# A helical minibinder on a DUF4376 protein

The surface this binder covers is a largely helical, hydrophobic face of a DUF4376 domain-containing protein from Aliarcobacter, bordered by polar side chains. The binder's first helix lies along it, and its second helix touches the sides. Nothing here has been measured: every structure and outcome comes from a prediction model.

Target sequence: MIVYRYDTQTKEFIQELEINEAYGSNLPLTTTVKPLAKKEGFAVCFNGTKWEYIEDFRNTVVYLKEDKQESKVDYLGKIKDEHTLLIPNQFDKWNEVSKSWVEDDTLKKEYEKSLIPKTITLRQARLYLLSIGLLDNLENIISQNRAYQIEWEYANSIERESPLVKILGQTLNLNDTAIDNMFMEASKI

Starting binder: RRRRRRREEEEEEEEEEEEEEERRRWFMQFLMLMFLIVAEAKKGGNKELAKKAMKLLAEFLKANQ

Computed backbone of the complex, before any changes:
Amino acid sequence: MIVYRYDTQTKEFIQELEINEAYGSNLPLTTTVKPLAKKEGFAVCFNGTKWEYIEDFRNTVVYLKEDKQESKVDYLGKIKDEHTLLIPNQFDKWNEVSKSWVEDDTLKKEYEKSLIPKTITLRQARLYLLSIGLLDNLENIISQNRAYQIEWEYANSIERESPLVKILGQTLNLNDTAIDNMFMEASKI
Amino acid sequence: RRRRRRREEEEEEEEEEEEEEERRRWFMQFLMLMFLIVAEAKKGGNKELAKKAMKLLAEFLKANQ
């Protein structure tokens, strides 16, 4: 006689067996009911009476809605509500209303701010001014005073968060983006 | 008495020198920042910023002659 064996845990169809009829009804984890045909995206599982199609996402990559952590599905059935198949981008946060990843402007701005140099060195400043043709003008002003020449030789870096940068930004109506761009450009030298 | 007076004068002179050094450092940072702002404005084609920055620089230099 022909019987159909299924898995202990998942009840998923494993194999067809031919057995002695004397053992037919006593062989555990088998049925005489013929399984459904294979169907892409589904496992064929026995419910105790008949075979059913159960959604099969095993080995599919999913993302945790909370923190975007990647994992692979290792169970049968629908994907758990805490995960999604949708691939997130770097600054995405999950939005339950739209059921989608939505770019979080705050996270993006915080990241972009973190890339801005906190300081530029005197060497960087000099090379940047040289590249634009302003270094000679600055050094001519400095040469008018011996003490300024000495300070120029030992000058420190310029801090992005210094009070002087803040005051000049306000005076010249420069927003943080313009000042950040200045520090980024000077630091590339 | 005279030694004490002289020592107090030396301490006052040291304090004035430290204050003058701080003002010179501030002035050098100011100049460098102003020139960096002018450079960025010129590179980006921001004529309004370049005009404002050059005007402020000129006014500051005149006041510090």

Each step changes the working design, the best so far, and is compared with it. Changes are always in the binder; the residues they touch belong to the target.

## The hydrophobic face and its flanks

Step 1 changes Leu31 to Ser, midway along the first helix, where the leucine rests against the target's Leu138 and Ile141. The variant is predicted to bind far worse, and the model cannot place it reliably. A small polar side chain probably leaves these greasy residues uncovered.

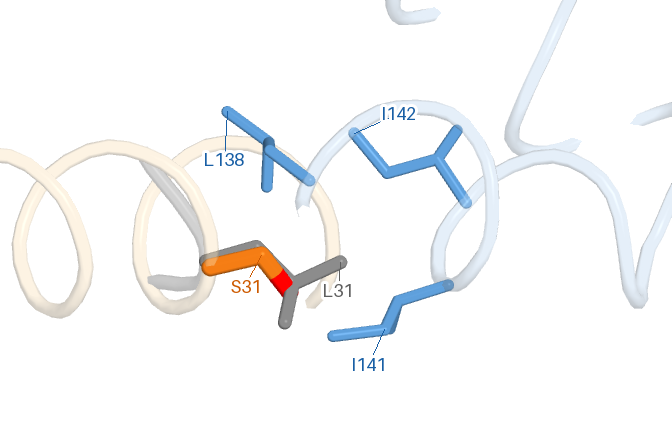
Leu31 to Ser near Leu138, Ile141 and Ile142, with the old side chain gray, the new one orange and target residues blue. Here and below, any dashes link polar atoms that lie close in one sampled model; the discussion ignores those that don't recur across predictions.

Step 2 pairs Arg24 to Tyr with Leu49 to Phe. The arginine lies against Ala147 and Tyr148 and forms a salt bridge with Glu151; the leucine, in the second helix, touches Leu174. The predicted effect is strongly negative. With no trustworthy pose, lost charge and added bulk both remain possible causes.

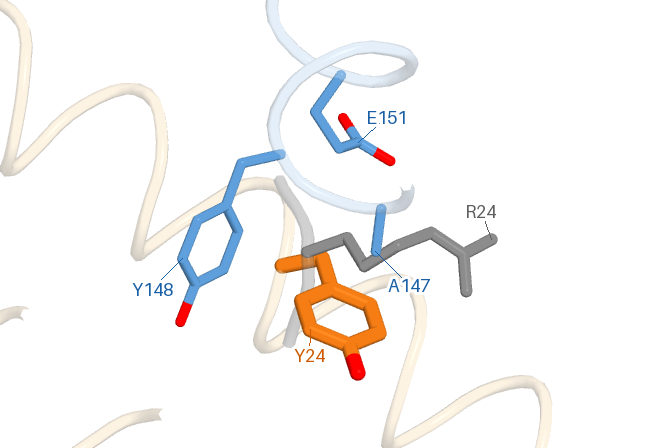
Arg24 to Tyr beside the target's Ala147, Tyr148 and Glu151.

Step 3 changes Phe35 to Ser and Leu36 to His. Phe35 contacts Leu129, Asn137, Leu138 and Ile141, while Leu36 meets Ala125, Tyr128, Leu129 and Met182. This design scores far below the working design, and its placement is uncertain. Burying polar groups here is probably costly, though neither change is tested alone.

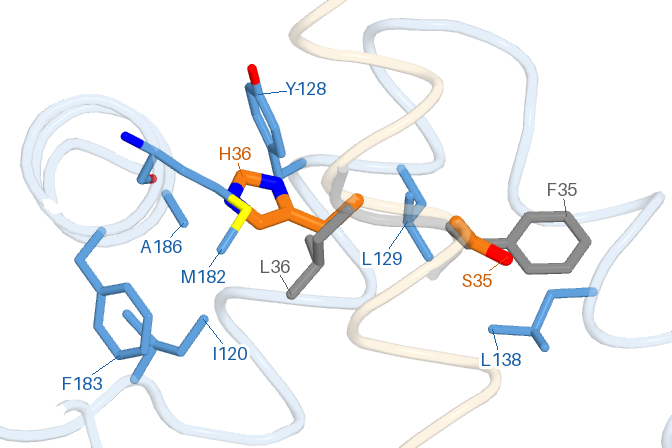
Phe35 to Ser and Leu36 to His, overlaid on the earlier pose near target Tyr128, Leu129, Leu138 and Met182.

Step 4 combines Glu21 to Arg with Phe30 to Tyr. Glu21 only grazes Glu151, and Phe30 covers Leu164 and Leu168. The prediction is essentially unchanged, so the working design stays. Both new residues keep the old contacts, and binder Leu56 picks up Thr171. Tyrosine presumably fits because it preserves the ring.

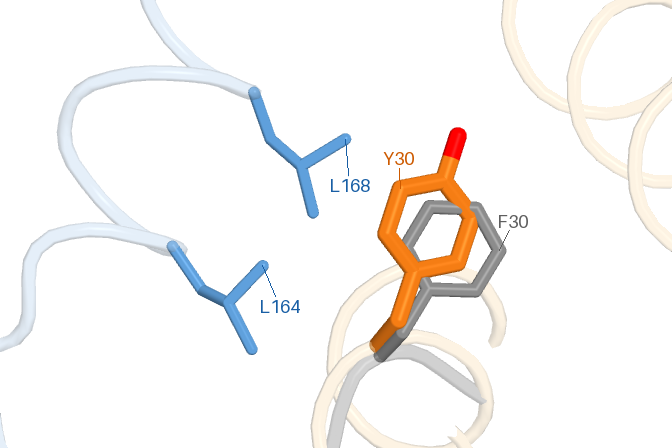
Phe30 to Tyr beside the target's Leu164 and Leu168.

Step 5 takes Phe30 to Leu and Leu49 to Ile, altering the side chains over Leu164 and Leu168 and against Leu174, respectively. The result is predicted to bind much worse and has no dependable pose. Both replacements are hydrophobic, so shape may matter at one or both sites.

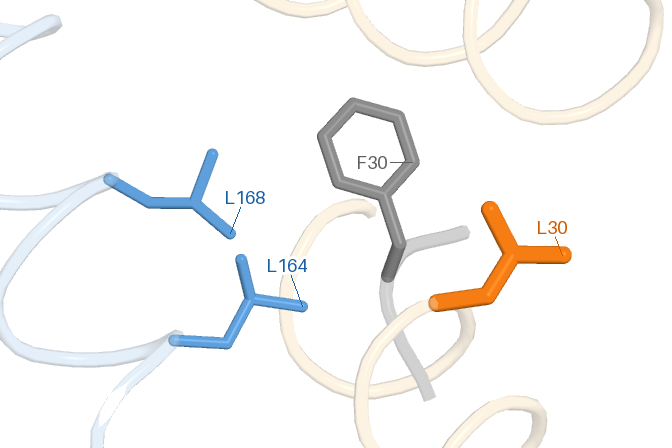
Phe30 to Leu beside the target's Leu164 and Leu168.

In step 6, Leu31 to Val accompanies Leu56 to Phe. The first leucine sits on Leu138 and Ile141, the second on Leu172. The pair scores far below the working design, with no reliable placement. Valine may be too short, or phenylalanine too bulky.

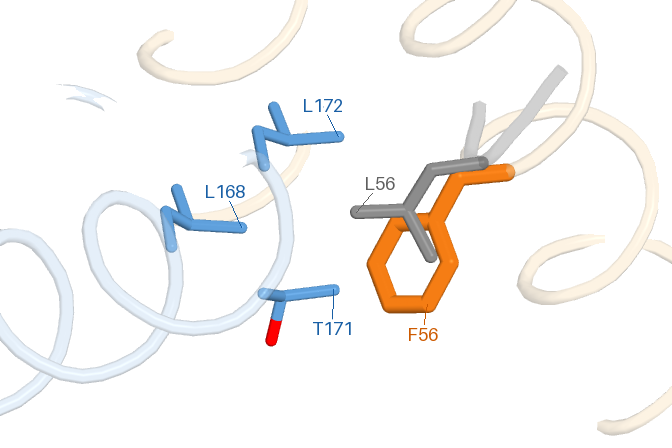
Leu56 to Phe near the target's Leu168, Thr171 and Leu172.

Step 7 changes Met28 to Lys and Phe30 to Met. Met28 reaches Ile142, Tyr148, Glu151 and Trp152, while Phe30 lies over Leu164 and Leu168. The predicted effect is large and negative, and the pose is unresolved. A charge among mostly nonpolar neighbours could be responsible, as could losing the ring at position 30.

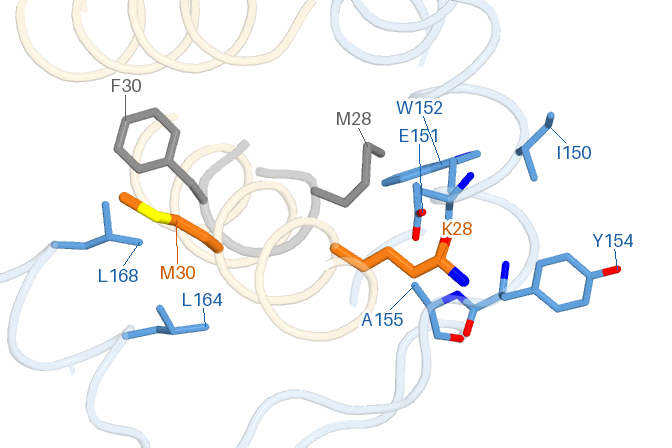
Met28 to Lys and Phe30 to Met near target Glu151, Trp152, Leu164 and Leu168.

Step 8 makes one change, Leu31 to Phe, at the contact with Leu138 and Ile141. It is predicted to bind worse, though less severely than the serine variant. The model again finds no convincing pose. With smaller and larger replacements both faring poorly, this site seems to suit leucine's size and shape.

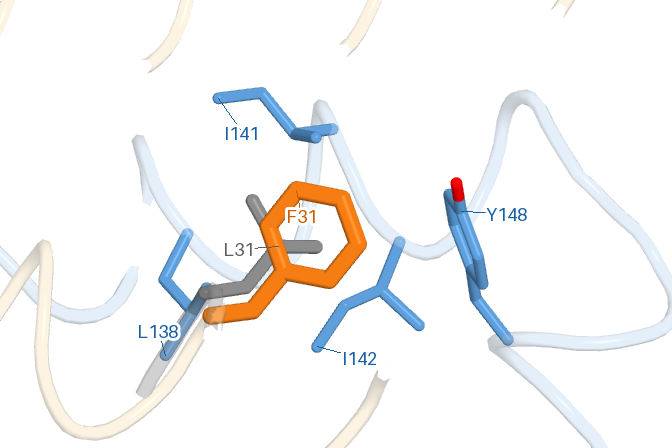
Leu31 to Phe among the target's Leu138, Ile141, Ile142 and Tyr148.

Step 9 changes Leu49 to Tyr and Leu56 to Met, the second helix's contacts with Leu174 and Leu172. The variant falls far below the working design and cannot be placed with confidence. Every change at these positions has come with a large loss, but always alongside another change, so their importance is only suggested.

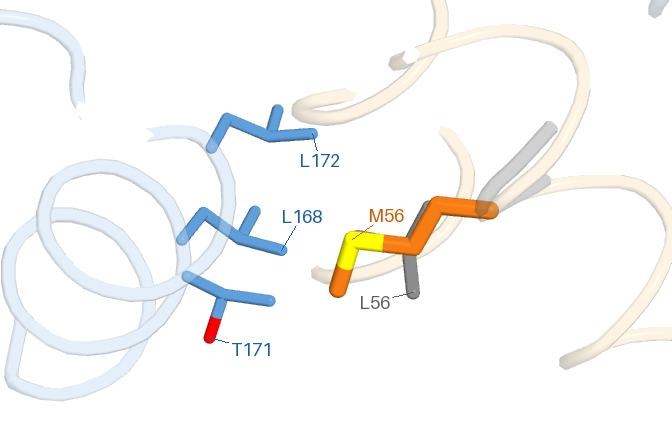
Leu56 to Met near the target's Leu168, Thr171 and Leu172.

## The rim of the interface

Step 10 changes Glu40 to Phe, late in the first helix, where the glutamate hydrogen-bonds to Tyr128 and touches Met182. The variant is predicted to bind far better and becomes the working design.

The ring lies against Asn181, Met182 and Glu185. Binder Lys43 trades its salt bridge to Glu185 for contact with Tyr128 and a hydrogen bond to Ser131, while binder Leu36 loses Met182. The likely gain comes from covering the methionine with a nonpolar ring and removing a negative charge near Glu185.

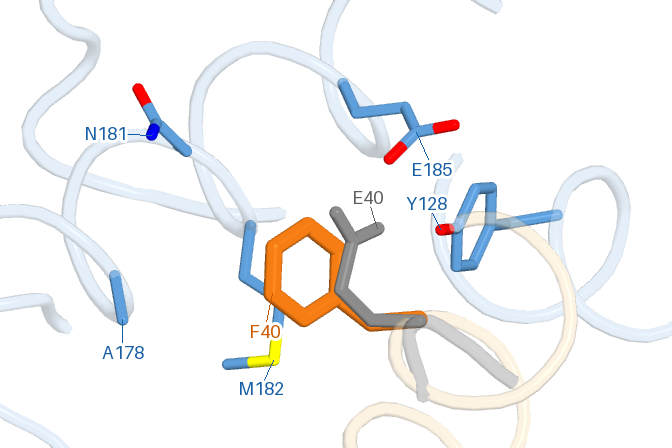
Glu40 to Phe among the target's Tyr128, Asn181, Met182 and Glu185.

Step 11 tries Arg24 to Tyr alone. In this working design the arginine touches Ala147, Tyr148 and Glu151, without a salt bridge. The variant scores about level and is set aside. Tyrosine keeps Ala147 and Tyr148 but loses Glu151. This casts suspicion on Leu49 to Phe in step 2, although Phe40 was absent then.

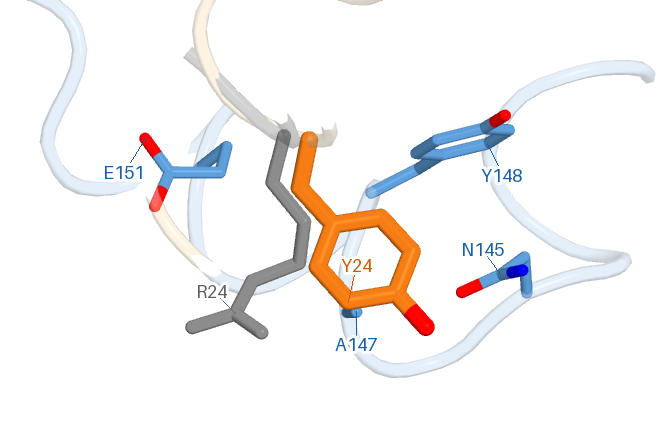
Arg24 to Tyr near the target's Asn145, Ala147, Tyr148 and Glu151.

Step 12 changes Lys52 to Arg in the second helix, where the lysine just brushes Leu172. The predicted effect is neutral, and the lysine stays. Arginine hydrogen-bonds to the backbone of Leu172, but an exposed bond competes with water and may add little.

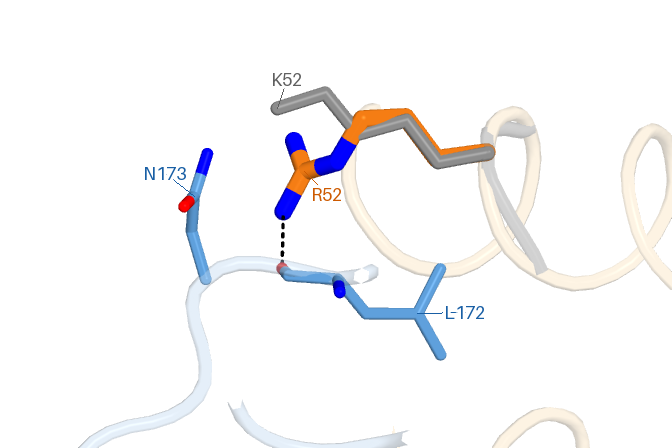
Lys52 to Arg beside the target's Leu172 and Asn173.

Step 13 combines Leu31 to Ser with Lys52 to Arg. Leu31 now rests on Leu138, and Lys52 skims Leu172. This design is predicted to bind worse. Serine hardly reaches Leu138, while arginine lies against Leu172 and bonds to its backbone. Since the arginine alone is neutral, the loss probably comes from serine. The complex keeps a defined pose this time, perhaps helped by Phe40.

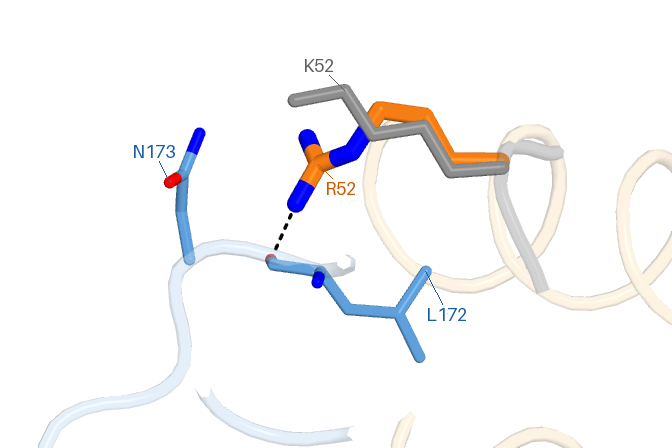
Lys52 to Arg, in the variant with Ser31, beside target Leu172 and Asn173.

## Along the first helix, from Trp152 to Leu134

Step 14 changes Met28 to Val and Val38 to Ile. The methionine spans Ile142, Tyr148, Glu151 and Trp152; the valine touches Leu134. The pair scores above the working design and replaces it.

Val28 retains only Glu151 and Trp152, and Ile38 stays on Leu134. Binder Leu31 gains Ile141 and Ile142, and binder Leu36 gains Ile120. A shorter residue at 28 may let the helix settle closer, or isoleucine may cover Leu134 more fully; the credit cannot be divided.

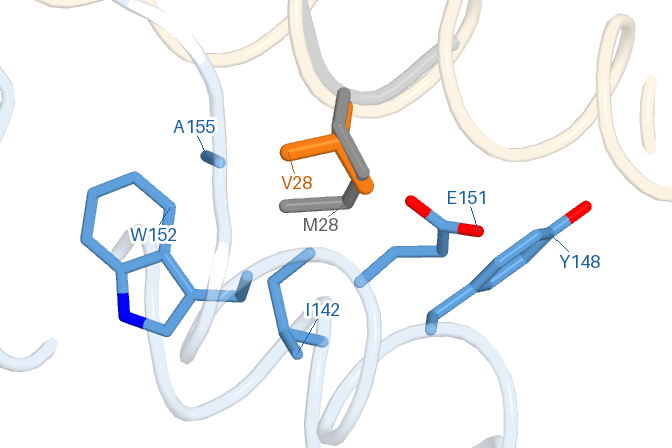
Met28 to Val near the target's Ile142, Tyr148, Glu151 and Trp152.

Step 15 changes Arg24 to Ser, shortening the side chain that meets Ala147, Tyr148 and Glu151. Predicted binding hardly moves, and the arginine stays. Serine keeps only Tyr148, and binder Met32 loses Leu122. Neighbours seem to compensate: Arg25 forms a salt bridge with Glu151, Phe27 reaches Ile141 and Val28 reaches Tyr148.

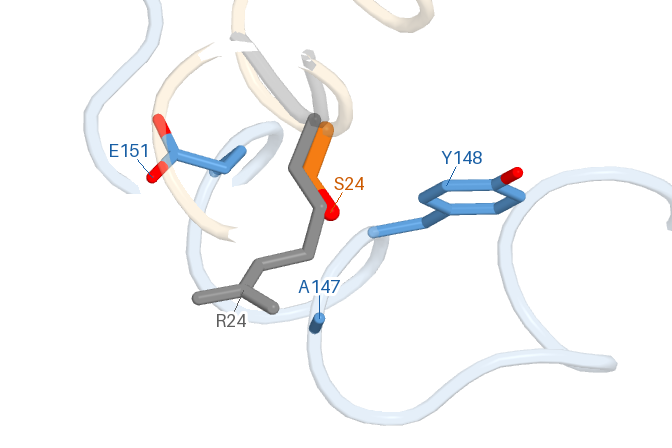
Arg24 to Ser beside the target's Ala147, Tyr148 and Glu151.

Step 16 pairs Met32 to Leu with Lys42 to Arg. Met32 nestles among Leu122, Ala125, Trp152 and Ile158, and Lys42 leans on Ile132. The two designs score alike, so neither change is kept. Leucine holds all but Leu122, and arginine keeps Ile132. Binder Leu36 loses Ile120 and binder Ala53 loses Leu172, apparently at little cost. Both changes conserve the original chemistry, which may explain the tolerance.

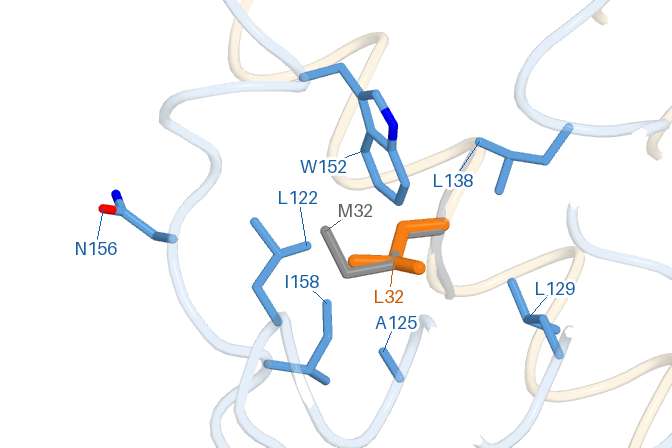
Met32 to Leu among the target's Leu122, Ala125, Trp152 and Ile158.

Step 17 joins Met32 to Leu, in that same pocket, with Lys52 to Arg, where the lysine now rests on Leu172. The predicted effect is negligible, and the working design stands. Leucine again gives up Leu122, and arginine bonds to the Leu172 backbone. Binder Gln29 gains Asn156 while binder Leu36 loses Ile120. These small exchanges seem to balance out.

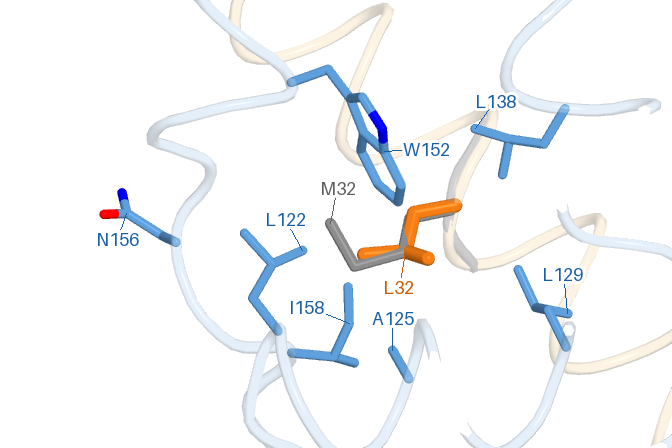
Met32 to Leu, in the variant with Arg52, near target Leu122, Ala125, Trp152 and Ile158.

## The whole interface

The best design comes from step 14 and carries Met28 to Val, Val38 to Ile and Glu40 to Phe. It is predicted to bind far better than the starting design, with a confidently modelled interface.

Final binder: RRRRRRREEEEEEEEEEEEEEERRRWFVQFLMLMFLIIAFAKKGGNKELAKKAMKLLAEFLKANQ

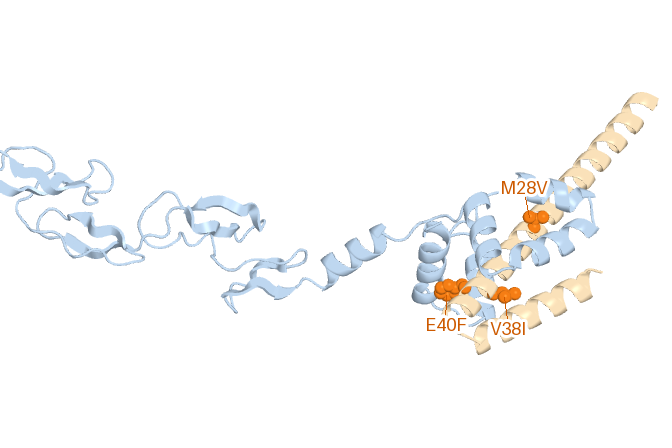
The final complex, with the target pale blue, the binder pale orange and side chains that differ from the start as orange spheres.

The predictions favor a continuous hydrophobic stripe along the first helix. The clearest preferences are leucine at 31, against the target's Leu138, Ile141 and Ile142, and phenylalanine over glutamate at 40, against Met182. Paired changes also support an aromatic ring at 30, large nonpolar residues at 35 and 36, valine at 28 with isoleucine at 38, and leucines at 49 and 56. Position 32 accepts methionine or leucine. Binder Leu33 and Ile37 make broad contacts but are untested.

The edges are more forgiving: with Phe40 present, position 24 takes arginine, tyrosine or serine, and 42 and 52 take lysine or arginine. The predictions argue against putting polar or charged residues into the central stripe, resizing Leu31, or counting on an extra exposed hydrogen bond to improve binding.